# Tuning an antibody against a YafQ family toxin

The target is a YafQ family toxin from a type II toxin-antitoxin system of Weissella, possibly just one domain of it. The binder is an antibody Fv.

Target sequence: MYEIKFSKRFLKDIDNLQFDFNLSQQEIRMAKNEIFDAVDMLAENGTLPAEYFDHELKERPWVGFNEFHVFSDLLVVYFRIDAKQRIRMVRIRNHSNLRQGEE

Starting antibody: VH: EVQLVQSGAEVKKPGDSLKISCKGSGYTFIAYSIGWVRQKPGKGLEWMGIIDARTGEIRYSPSSLGQVSISVDKSISTAYLQWSSLKASDTAMYYCARSQFFYDGGRLRLQIVYWGQGTLVTVSS VL: QSVLTQPPSVSAAPGQKVTISCSGSNSNIGSNDVSWYQQLPETAPKLLIYENSKRQSGIPDRFSGSKSGTSATLGITGLQTGDEADYYCGTVDSSLEAYVFGTGTKVTVL

This is the structural model for those sequences.
Amino acid sequence: MYEIKFSKRFLKDIDNLQFDFNLSQQEIRMAKNEIFDAVDMLAENGTLPAEYFDHELKERPWVGFNEFHVFSDLLVVYFRIDAKQRIRMVRIRNHSNLRQGEE
Amino acid sequence: EVQLVQSGAEVKKPGDSLKISCKGSGYTFIAYSIGWVRQKPGKGLEWMGIIDARTGEIRYSPSSLGQVSISVDKSISTAYLQWSSLKASDTAMYYCARSQFFYDGGRLRLQIVYWGQGTLVTVSS
Amino acid sequence: QSVLTQPPSVSAAPGQKVTISCSGSNSNIGSNDVSWYQQLPETAPKLLIYENSKRQSGIPDRFSGSKSGTSATLGITGLQTGDEADYYCGTVDSSLEAYVFGTGTKVTVL
Repeated sequence: MYEIKFSKRFLKDIDNLQFDFNLSQQEIRMAKNEIFDAVDMLAENGTLPAEYFDHELKERPWVGFNEFHVFSDLLVVYFRIDAKQRIRMVRIRNHSNLRQGEE
Repeated sequence: EVQLVQSGAEVKKPGDSLKISCKGSGYTFIAYSIGWVRQKPGKGLEWMGIIDARTGEIRYSPSSLGQVSISVDKSISTAYLQWSSLKASDTAMYYCARSQFFYDGGRLRLQIVYWGQGTLVTVSS
Repeated sequence: QSVLTQPPSVSAAPGQKVTISCSGSNSNIGSNDVSWYQQLPETAPKLLIYENSKRQSGIPDRFSGSKSGTSATLGITGLQTGDEADYYCGTVDSSLEAYVFGTGTKVTVL
């Protein structure tokens, strides 16, 4: 079982989903449900089902972080410390802005 | 608890139109894609295409492009595979599958995970 | 011609190990993650292995996958009569920009 920590930026990204992804109110609710279902699976299992494409990022600024996908273009960035069984939820981005503004 | 329930078997003649369905339940339908795979009698699996349930974006295999239509009605969590004019060579089992696809640095990424029970389509003269 | 080639059949006695190869090219297996599917008689396929070697939830650890170069391998240890099925590899082919399946391998338990 992993301990999950949420950064302030992650929580703000949750609040801003409608602006970053042009989602209806129903779609925002569905996106949040899917994101937190994935977080629950990470907490319980430390892993995600195949459709999330969970993988380690190899380019700056996210070297050593992981990301998974919701809605194909909604990228959830997180960091894992397996030795402490801790996961920190960091950002929600799309492909065009993934690397912007994080230096 | 993810389920994909497909419409029943079809017996058709060459030239007939047909639309078969795949209803998803037990998950957030618009968060995923629905892929279609055919299997002709005694043959292997052949990927036909995929549709993003939220955006309607479609990717067809080269052999399916222009031959079938893939669509979705997200209000009823249902994907469709449709022919305007069936051929005898369209006789096959057709599976829908919960999938996901996207482009990462211009490279297609695609995963197929949960499969429907299949719809047998028989086209005979 | 098929993009991903598998042996048509393999067989072994109960308790034995079988391996199934999947041969491709740089545009598919060489560049992309490989999945493996089991199709039991008269049933829909089921995902066994994804991302080359990860087991899908509920799949026993006697199923394993690996990839080297342009080839992938599915291993089944402790073979059981319930493993008699057709097995397919699958991956993206980047040059086709499409998903492709292997030719399929029938596993027979002797």

The target site combines acidic helix residues (Glu27, Glu34, Asp37, Glu51) with hydrophobic ones (Met30, Phe53, Phe71). Numbering is sequential along each chain, and antibody residues are marked heavy or light.

All structures and effects on binding here are computed, not measured. Each trial modifies, and is compared with, the incumbent: the best design so far.

## 1. Heavy F101S/R109S

In CDR-H3, heavy Phe101 grazes target Ser72 and heavy Arg109 rests against Phe53. What do two serines do?

Prediction: Computed binding goes down, and no reliable pose emerges. Removing two large side chains may unsettle the loop, but their effects cannot be separated.

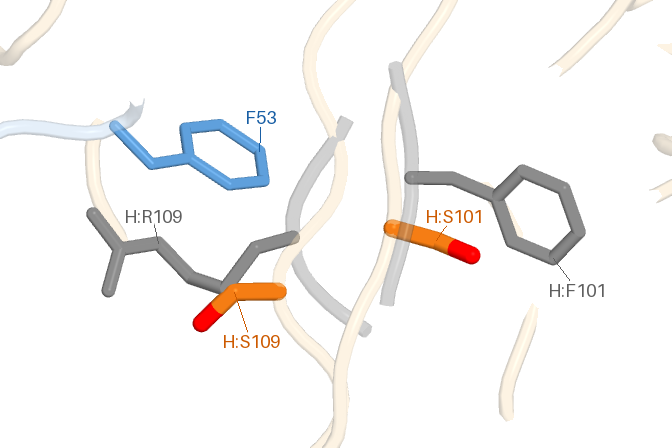
Heavy F101S/R109S near target Phe53, with old side chains gray, new ones orange and target residues blue. Dashes in these pictures mark polar contacts in a single prediction; the text goes by what most predictions agree on, which may be fewer bonds.

## 2. Heavy T28R

Heavy Thr28, in CDR-H1, touches target Met30. How does a long, positive side chain fare here?

Prediction: A large predicted gain makes this the incumbent. The arginine keeps Met30, reaches Asn33 and forms salt bridges with Glu34 and Asp37. Its length and charge probably suit this acidic helix face.

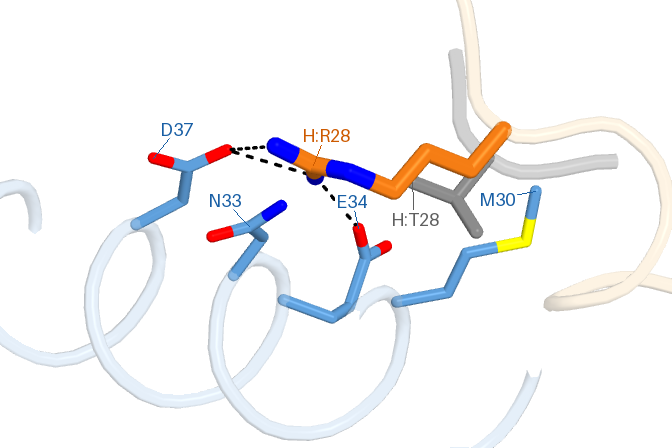
Heavy T28R with target Met30, Asn33, Glu34 and Asp37.

## 3. Heavy A31L/A53I

Heavy Ala31 contacts target Glu34 and Phe71, while heavy Ala53 has no steady partner. Does hydrophobic bulk matter?

Prediction: Computed binding holds about level, so the incumbent stays. Heavy Leu31 trades Phe71 for Met30, and heavy Ile53 still finds no partner. The extra bulk seems merely to redistribute contacts.

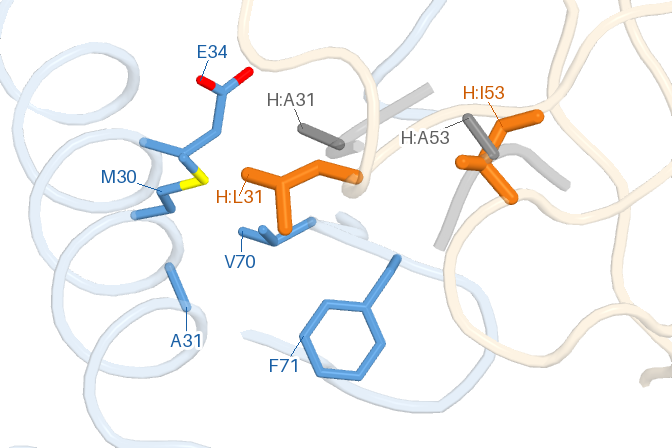
Heavy A31L/A53I with target Met30, Glu34 and Phe71.

## 4. Heavy I30Y

Heavy Ile30 lies against target Met30. What follows from an aromatic replacement?

Prediction: Predicted binding is weaker. The tyrosine hydrogen-bonds to Glu34, but heavy Tyr32 loses its own bond there, heavy Arg28 loses Met30 and heavy Ala31 loses Phe71. The ring probably crowds its neighbors.

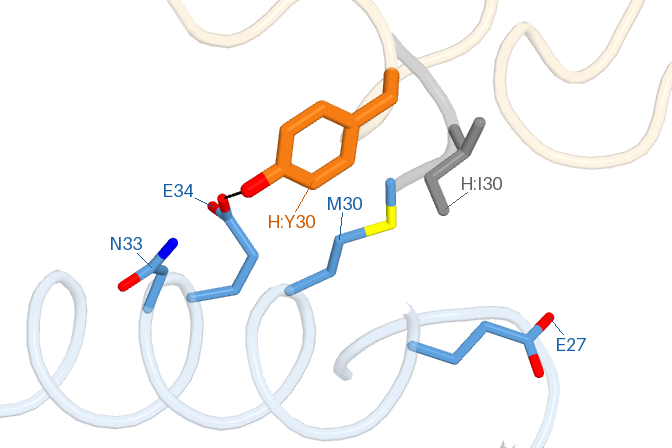
Heavy I30Y with target Met30 and Glu34.

## 5. Heavy R28Q/R54S

Heavy Arg28 pairs with target Glu34 and Asp37; heavy Arg54, in CDR-H2, contacts Glu27 and Phe71. Can neutral polar residues stand in?

Prediction: The predicted loss is large, with no dependable pose. Removing two positive charges beside an acidic helix is a plausible cause.

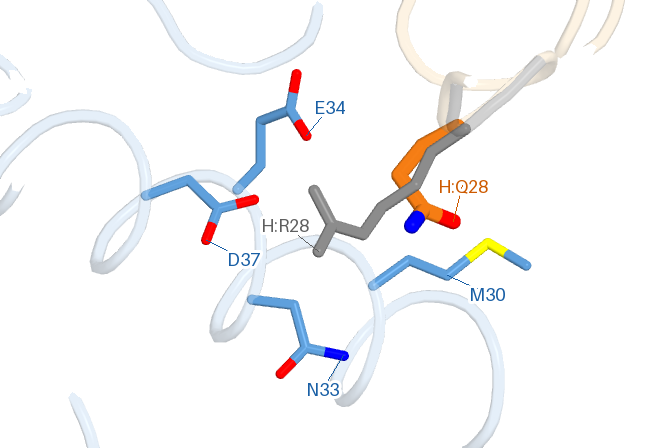
Heavy R28Q, laid onto the earlier pose, with target Glu34 and Asp37.

## 6. Heavy R109P

Heavy Arg109 leans on target Phe53. What does proline do in its place?

Prediction: Computed binding goes down sharply, leaving the pose uncertain. Proline restricts the backbone and lacks an amide hydrogen, so it may distort CDR-H3.

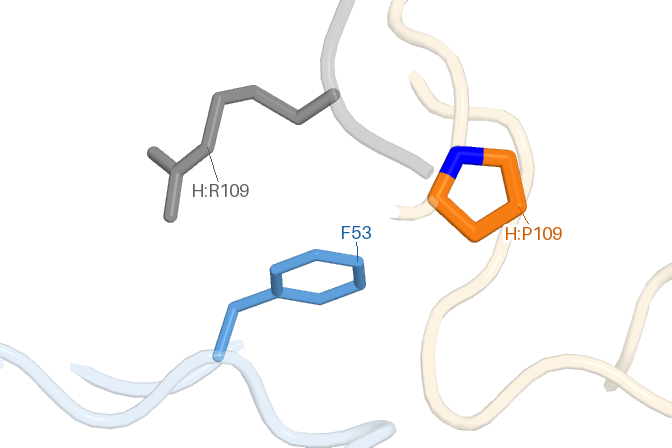
Heavy R109P, laid onto the earlier pose, with target Phe53.

## 7. Heavy Y32F/Q111W

Heavy Tyr32 hydrogen-bonds to target Glu34 and touches Glu51; heavy Gln111 contacts Ala50 and Phe53. How does a more hydrophobic pair fare?

Prediction: Predicted binding is much weaker. Heavy Phe32 keeps only Glu51, heavy Trp111 keeps only Phe53, and CDR-H3 contacts around Glu51 rearrange. Tryptophan may be too bulky, though neither substitution is isolated.

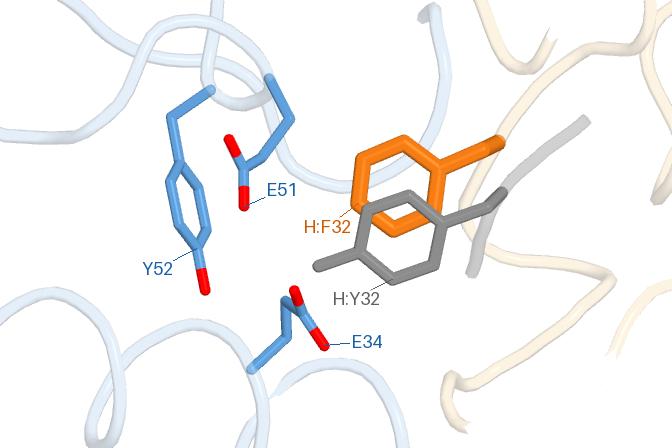
Heavy Y32F with target Glu34, Glu51 and Tyr52.

## 8. Heavy R109K / light Y50K

Heavy Arg109 touches target Phe53, and the framework residue light Tyr50 touches target Ala50. What happens with lysine at both?

Prediction: There is little predicted change, and the incumbent stands. Neither lysine makes steady contact. The pose shifts, with heavy Arg28 leaving Asp37 for the Val70 backbone and heavy Ile30 meeting Phe71 and Ser72. These new contacts may offset the losses.

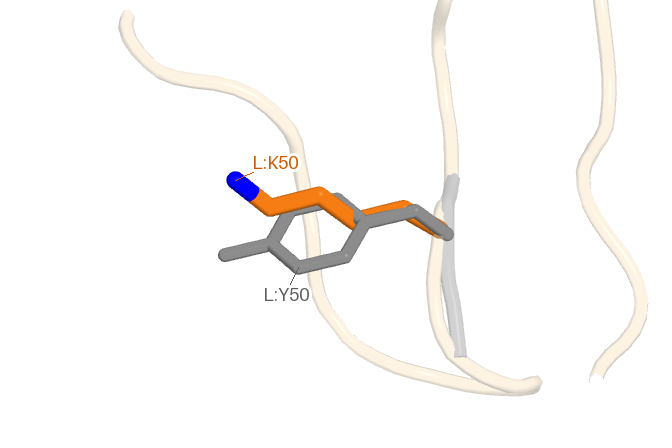
Light Y50K, with the old binder laid onto the new pose and no target residue near enough to draw.

## 9. Heavy Y32D / light Y50N

Heavy Tyr32 spans target Glu34 and Glu51, while light Tyr50 meets target Ala50. Can small polar residues replace these rings?

Prediction: A large predicted loss follows, without a trustworthy pose. Aspartate between two glutamates would probably be repelled, and losing the rings may also matter.

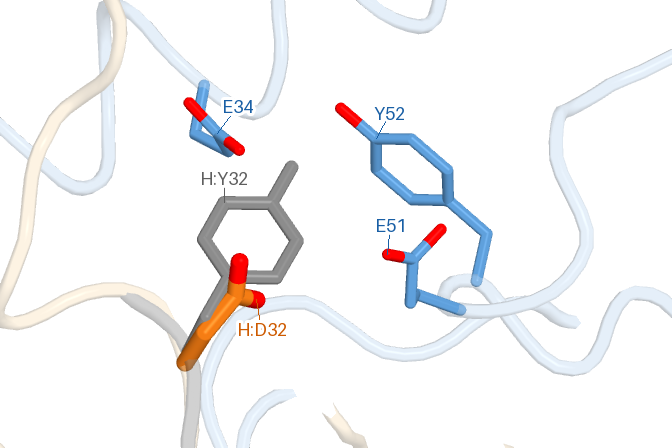
Heavy Y32D, laid onto the earlier pose, with target Glu34 and Glu51.

## 10. Heavy R54K

Heavy Arg54 lies against target Glu27 and Phe71. Is lysine equivalent?

Prediction: Computed binding goes far down, and the pose is unresolved. Charge alone appears insufficient; arginine's flat guanidinium group may better suit a carboxylate beside an aromatic ring.

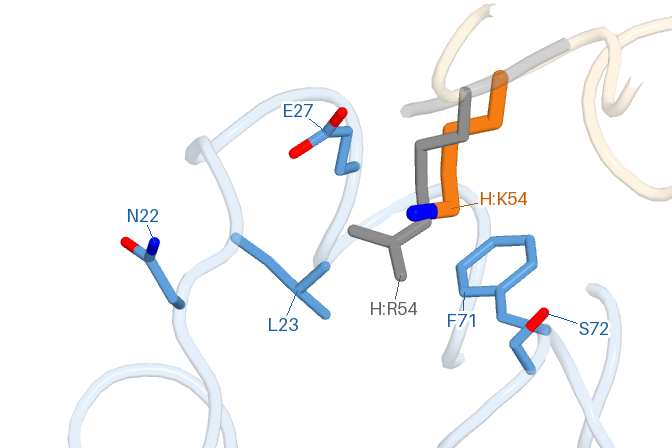
Heavy R54K with target Glu27 and Phe71.

## 11. Heavy R54L

Heavy Arg54 again starts beside target Glu27 and Phe71. What about a hydrophobic replacement?

Prediction: Predicted binding is weaker. In a shifted pose, leucine touches Leu23, Phe71 and Asp73, and its backbone hydrogen-bonds to Ser72, but it misses Glu27. Hydrophobic packing seems to replace only part of arginine's role.

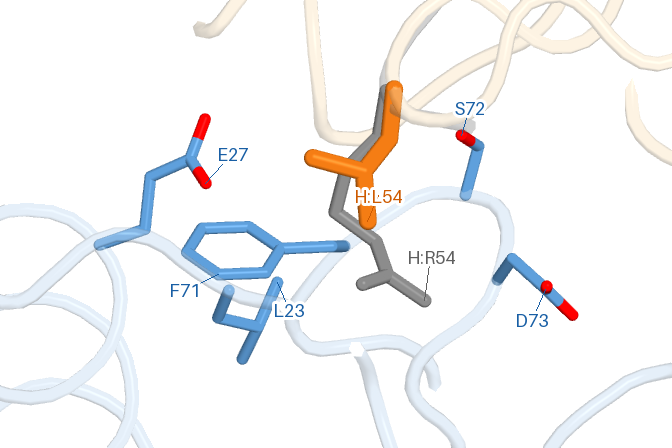
Heavy R54L, with the old binder laid onto the new pose, near target Leu23, Glu27 and Phe71.

## 12. Heavy Y32F/F102H

Heavy Tyr32 hydrogen-bonds to target Glu34 and touches Glu51; heavy Phe102 contacts Phe53, His69 and Ser72. What comes of changing both rings?

Prediction: Computed binding goes up, giving a new incumbent. Heavy Phe32 loses the hydrogen bond but packs against Glu34, Glu51 and now Tyr52. Heavy His102 keeps Phe53 and His69. The added aromatic contact may help, though the gain belongs to the pair.

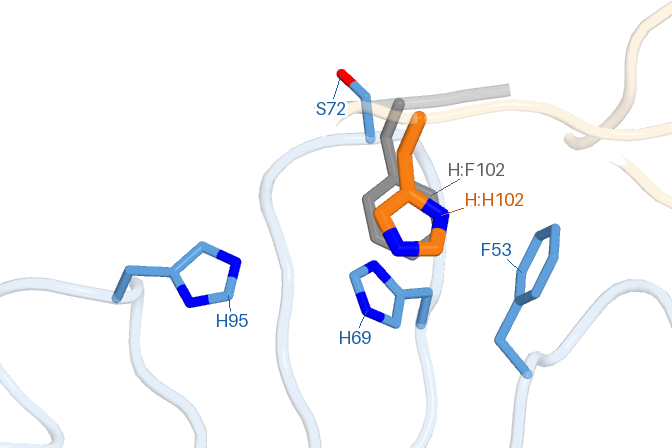
Heavy F102H with target Phe53, His69 and Ser72.

## 13. Heavy R54N/Q111K

Heavy Arg54 now forms a salt bridge with target Glu27 while touching Phe71; heavy Gln111 contacts Ala50 and Phe53. Can the positive charge move between them?

Prediction: Predicted binding is far weaker, and no convincing pose appears. Asparagine lacks arginine's reach and charge, and lysine may suit the nonpolar patch poorly.

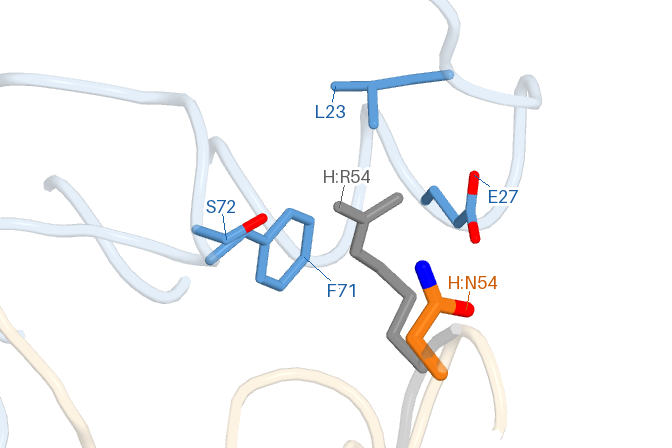
Heavy R54N, laid onto the earlier pose, with target Glu27 and Phe71.

## 14. Heavy Y114D

Heavy Tyr114 only brushes target Glu51. Does aspartate make a difference?

Prediction: The result is a predicted loss. Aspartate makes no steady contact, heavy Phe32 loses Tyr52 and heavy Gln100 loses Glu51. Charge repulsion or lost loop support could be responsible.

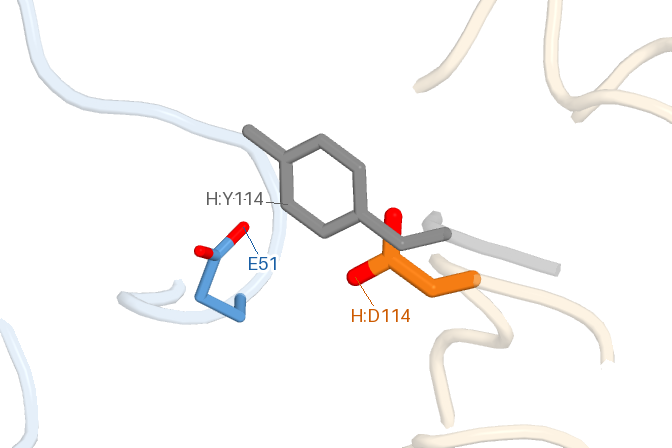
Heavy Y114D with target Glu51.

## 15. Heavy R28N/L110A

Heavy Arg28 bridges target Glu34 and Asp37, and heavy Leu110 skims Phe53. What if both shrink?

Prediction: Computed binding goes down steeply. Heavy Asn28 hydrogen-bonds to the Met30 backbone but forms neither salt bridge, probably the main cost. Heavy Ala110 remains marginal, while heavy Asp104 approaches the like-charged target Glu67.

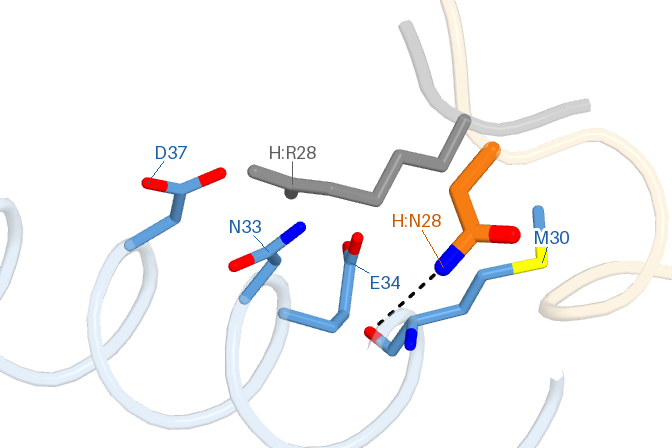
Heavy R28N with target Met30, Glu34 and Asp37.

## 16. Heavy F32Y/L110I

Heavy Phe32 contacts target Glu34, Glu51 and Tyr52; heavy Leu110 hardly reaches Phe53. How do two conservative substitutions fare?

Prediction: Predicted binding is weaker. Heavy Tyr32 regains the Glu34 hydrogen bond but loses Tyr52, and heavy Ile110 stays peripheral. Aromatic packing may outweigh that bond, although the isoleucine could contribute.

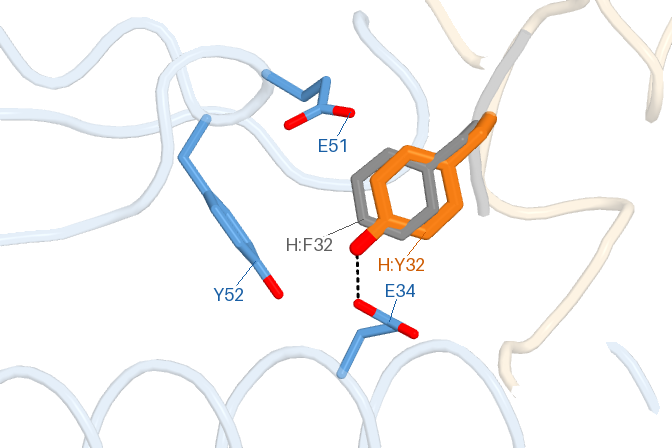
Heavy F32Y with target Glu34, Glu51 and Tyr52.

## 17. Heavy A31I / light S94D

Heavy Ala31 touches target Glu34 and Phe71; light Ser94, in CDR-L3, has no steady contact. What do isoleucine and aspartate bring?

Prediction: The pair yields a predicted gain and becomes the incumbent. Heavy Ile31 keeps both contacts and adds Val70, while light Asp94 finds no partner. Heavy Arg54 gains Leu23, and heavy Lys74 pairs with Glu27. Isoleucine's branch near the backbone may fit where leucine lost Phe71, but its effect is not isolated.

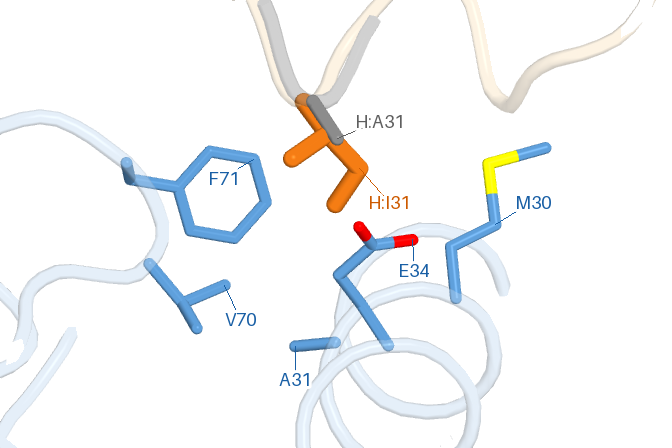
Heavy A31I with target Glu34, Val70 and Phe71.

## 18. Heavy R28A / light Y50F

Heavy Arg28 engages target Met30, Asn33, Glu34 and Asp37; light Tyr50 touches target Ala50. What does trimming both do?

Prediction: Computed binding goes down, so the incumbent stays. Light Phe50 keeps its contact, but heavy Ala28 only grazes Met30. The missing salt bridges are the likeliest cause.

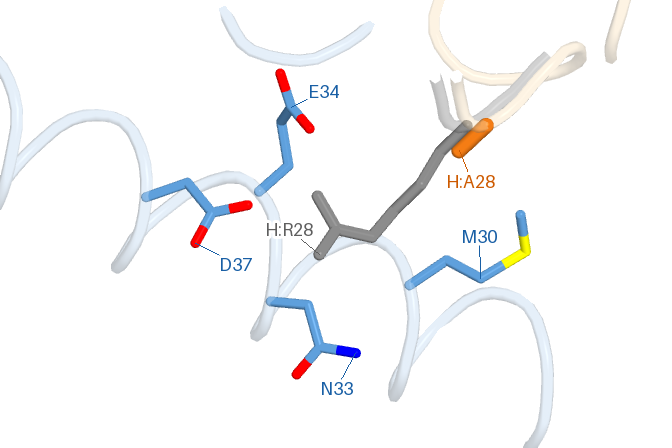
Heavy R28A with target Met30, Asn33, Glu34 and Asp37.

## The resulting design

The best design comes from trial 17 and carries heavy T28R/A31I/Y32F/F102H and light S94D. Its interface is confidently modelled, and predicted binding is far stronger than at the start.

Final antibody: VH: EVQLVQSGAEVKKPGDSLKISCKGSGYRFIIFSIGWVRQKPGKGLEWMGIIDARTGEIRYSPSSLGQVSISVDKSISTAYLQWSSLKASDTAMYYCARSQFHYDGGRLRLQIVYWGQGTLVTVSS VL: QSVLTQPPSVSAAPGQKVTISCSGSNSNIGSNDVSWYQQLPETAPKLLIYENSKRQSGIPDRFSGSKSGTSATLGITGLQTGDEADYYCGTVDDSLEAYVFGTGTKVTVL

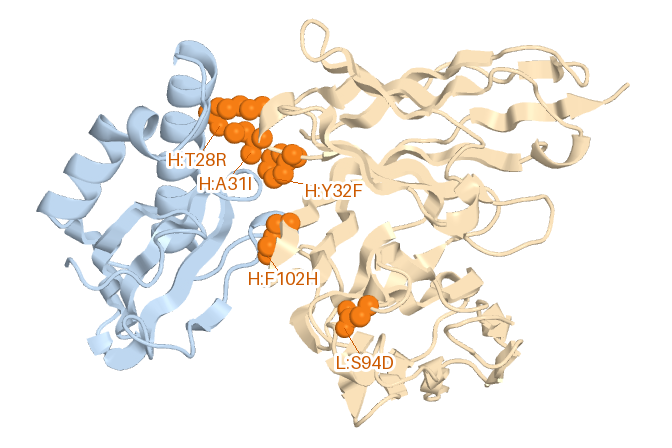
The final complex, with the target pale blue, the binder pale orange and side chains that differ from the start as orange spheres.

## What this target wants

The predictions favor two heavy-chain arginines: Arg28 reaching target Glu34 and Asp37, and Arg54 against Glu27 and Phe71. Heavy Lys74 and Arg98 add modelled salt bridges to Glu27 and Glu51, though neither was varied.

They also favor isoleucine at heavy 30 beside target Met30. With support only from paired substitutions, they favor heavy Ile31 against Val70 and Phe71, heavy Phe32 against Tyr52, and heavy His102 against Phe53 and His69.

They disfavor replacing heavy Arg28 or Arg54, aspartate near target Glu51, tyrosine at heavy 30 and proline at heavy 109. Both pairs that replace heavy Gln111 also bring large predicted losses.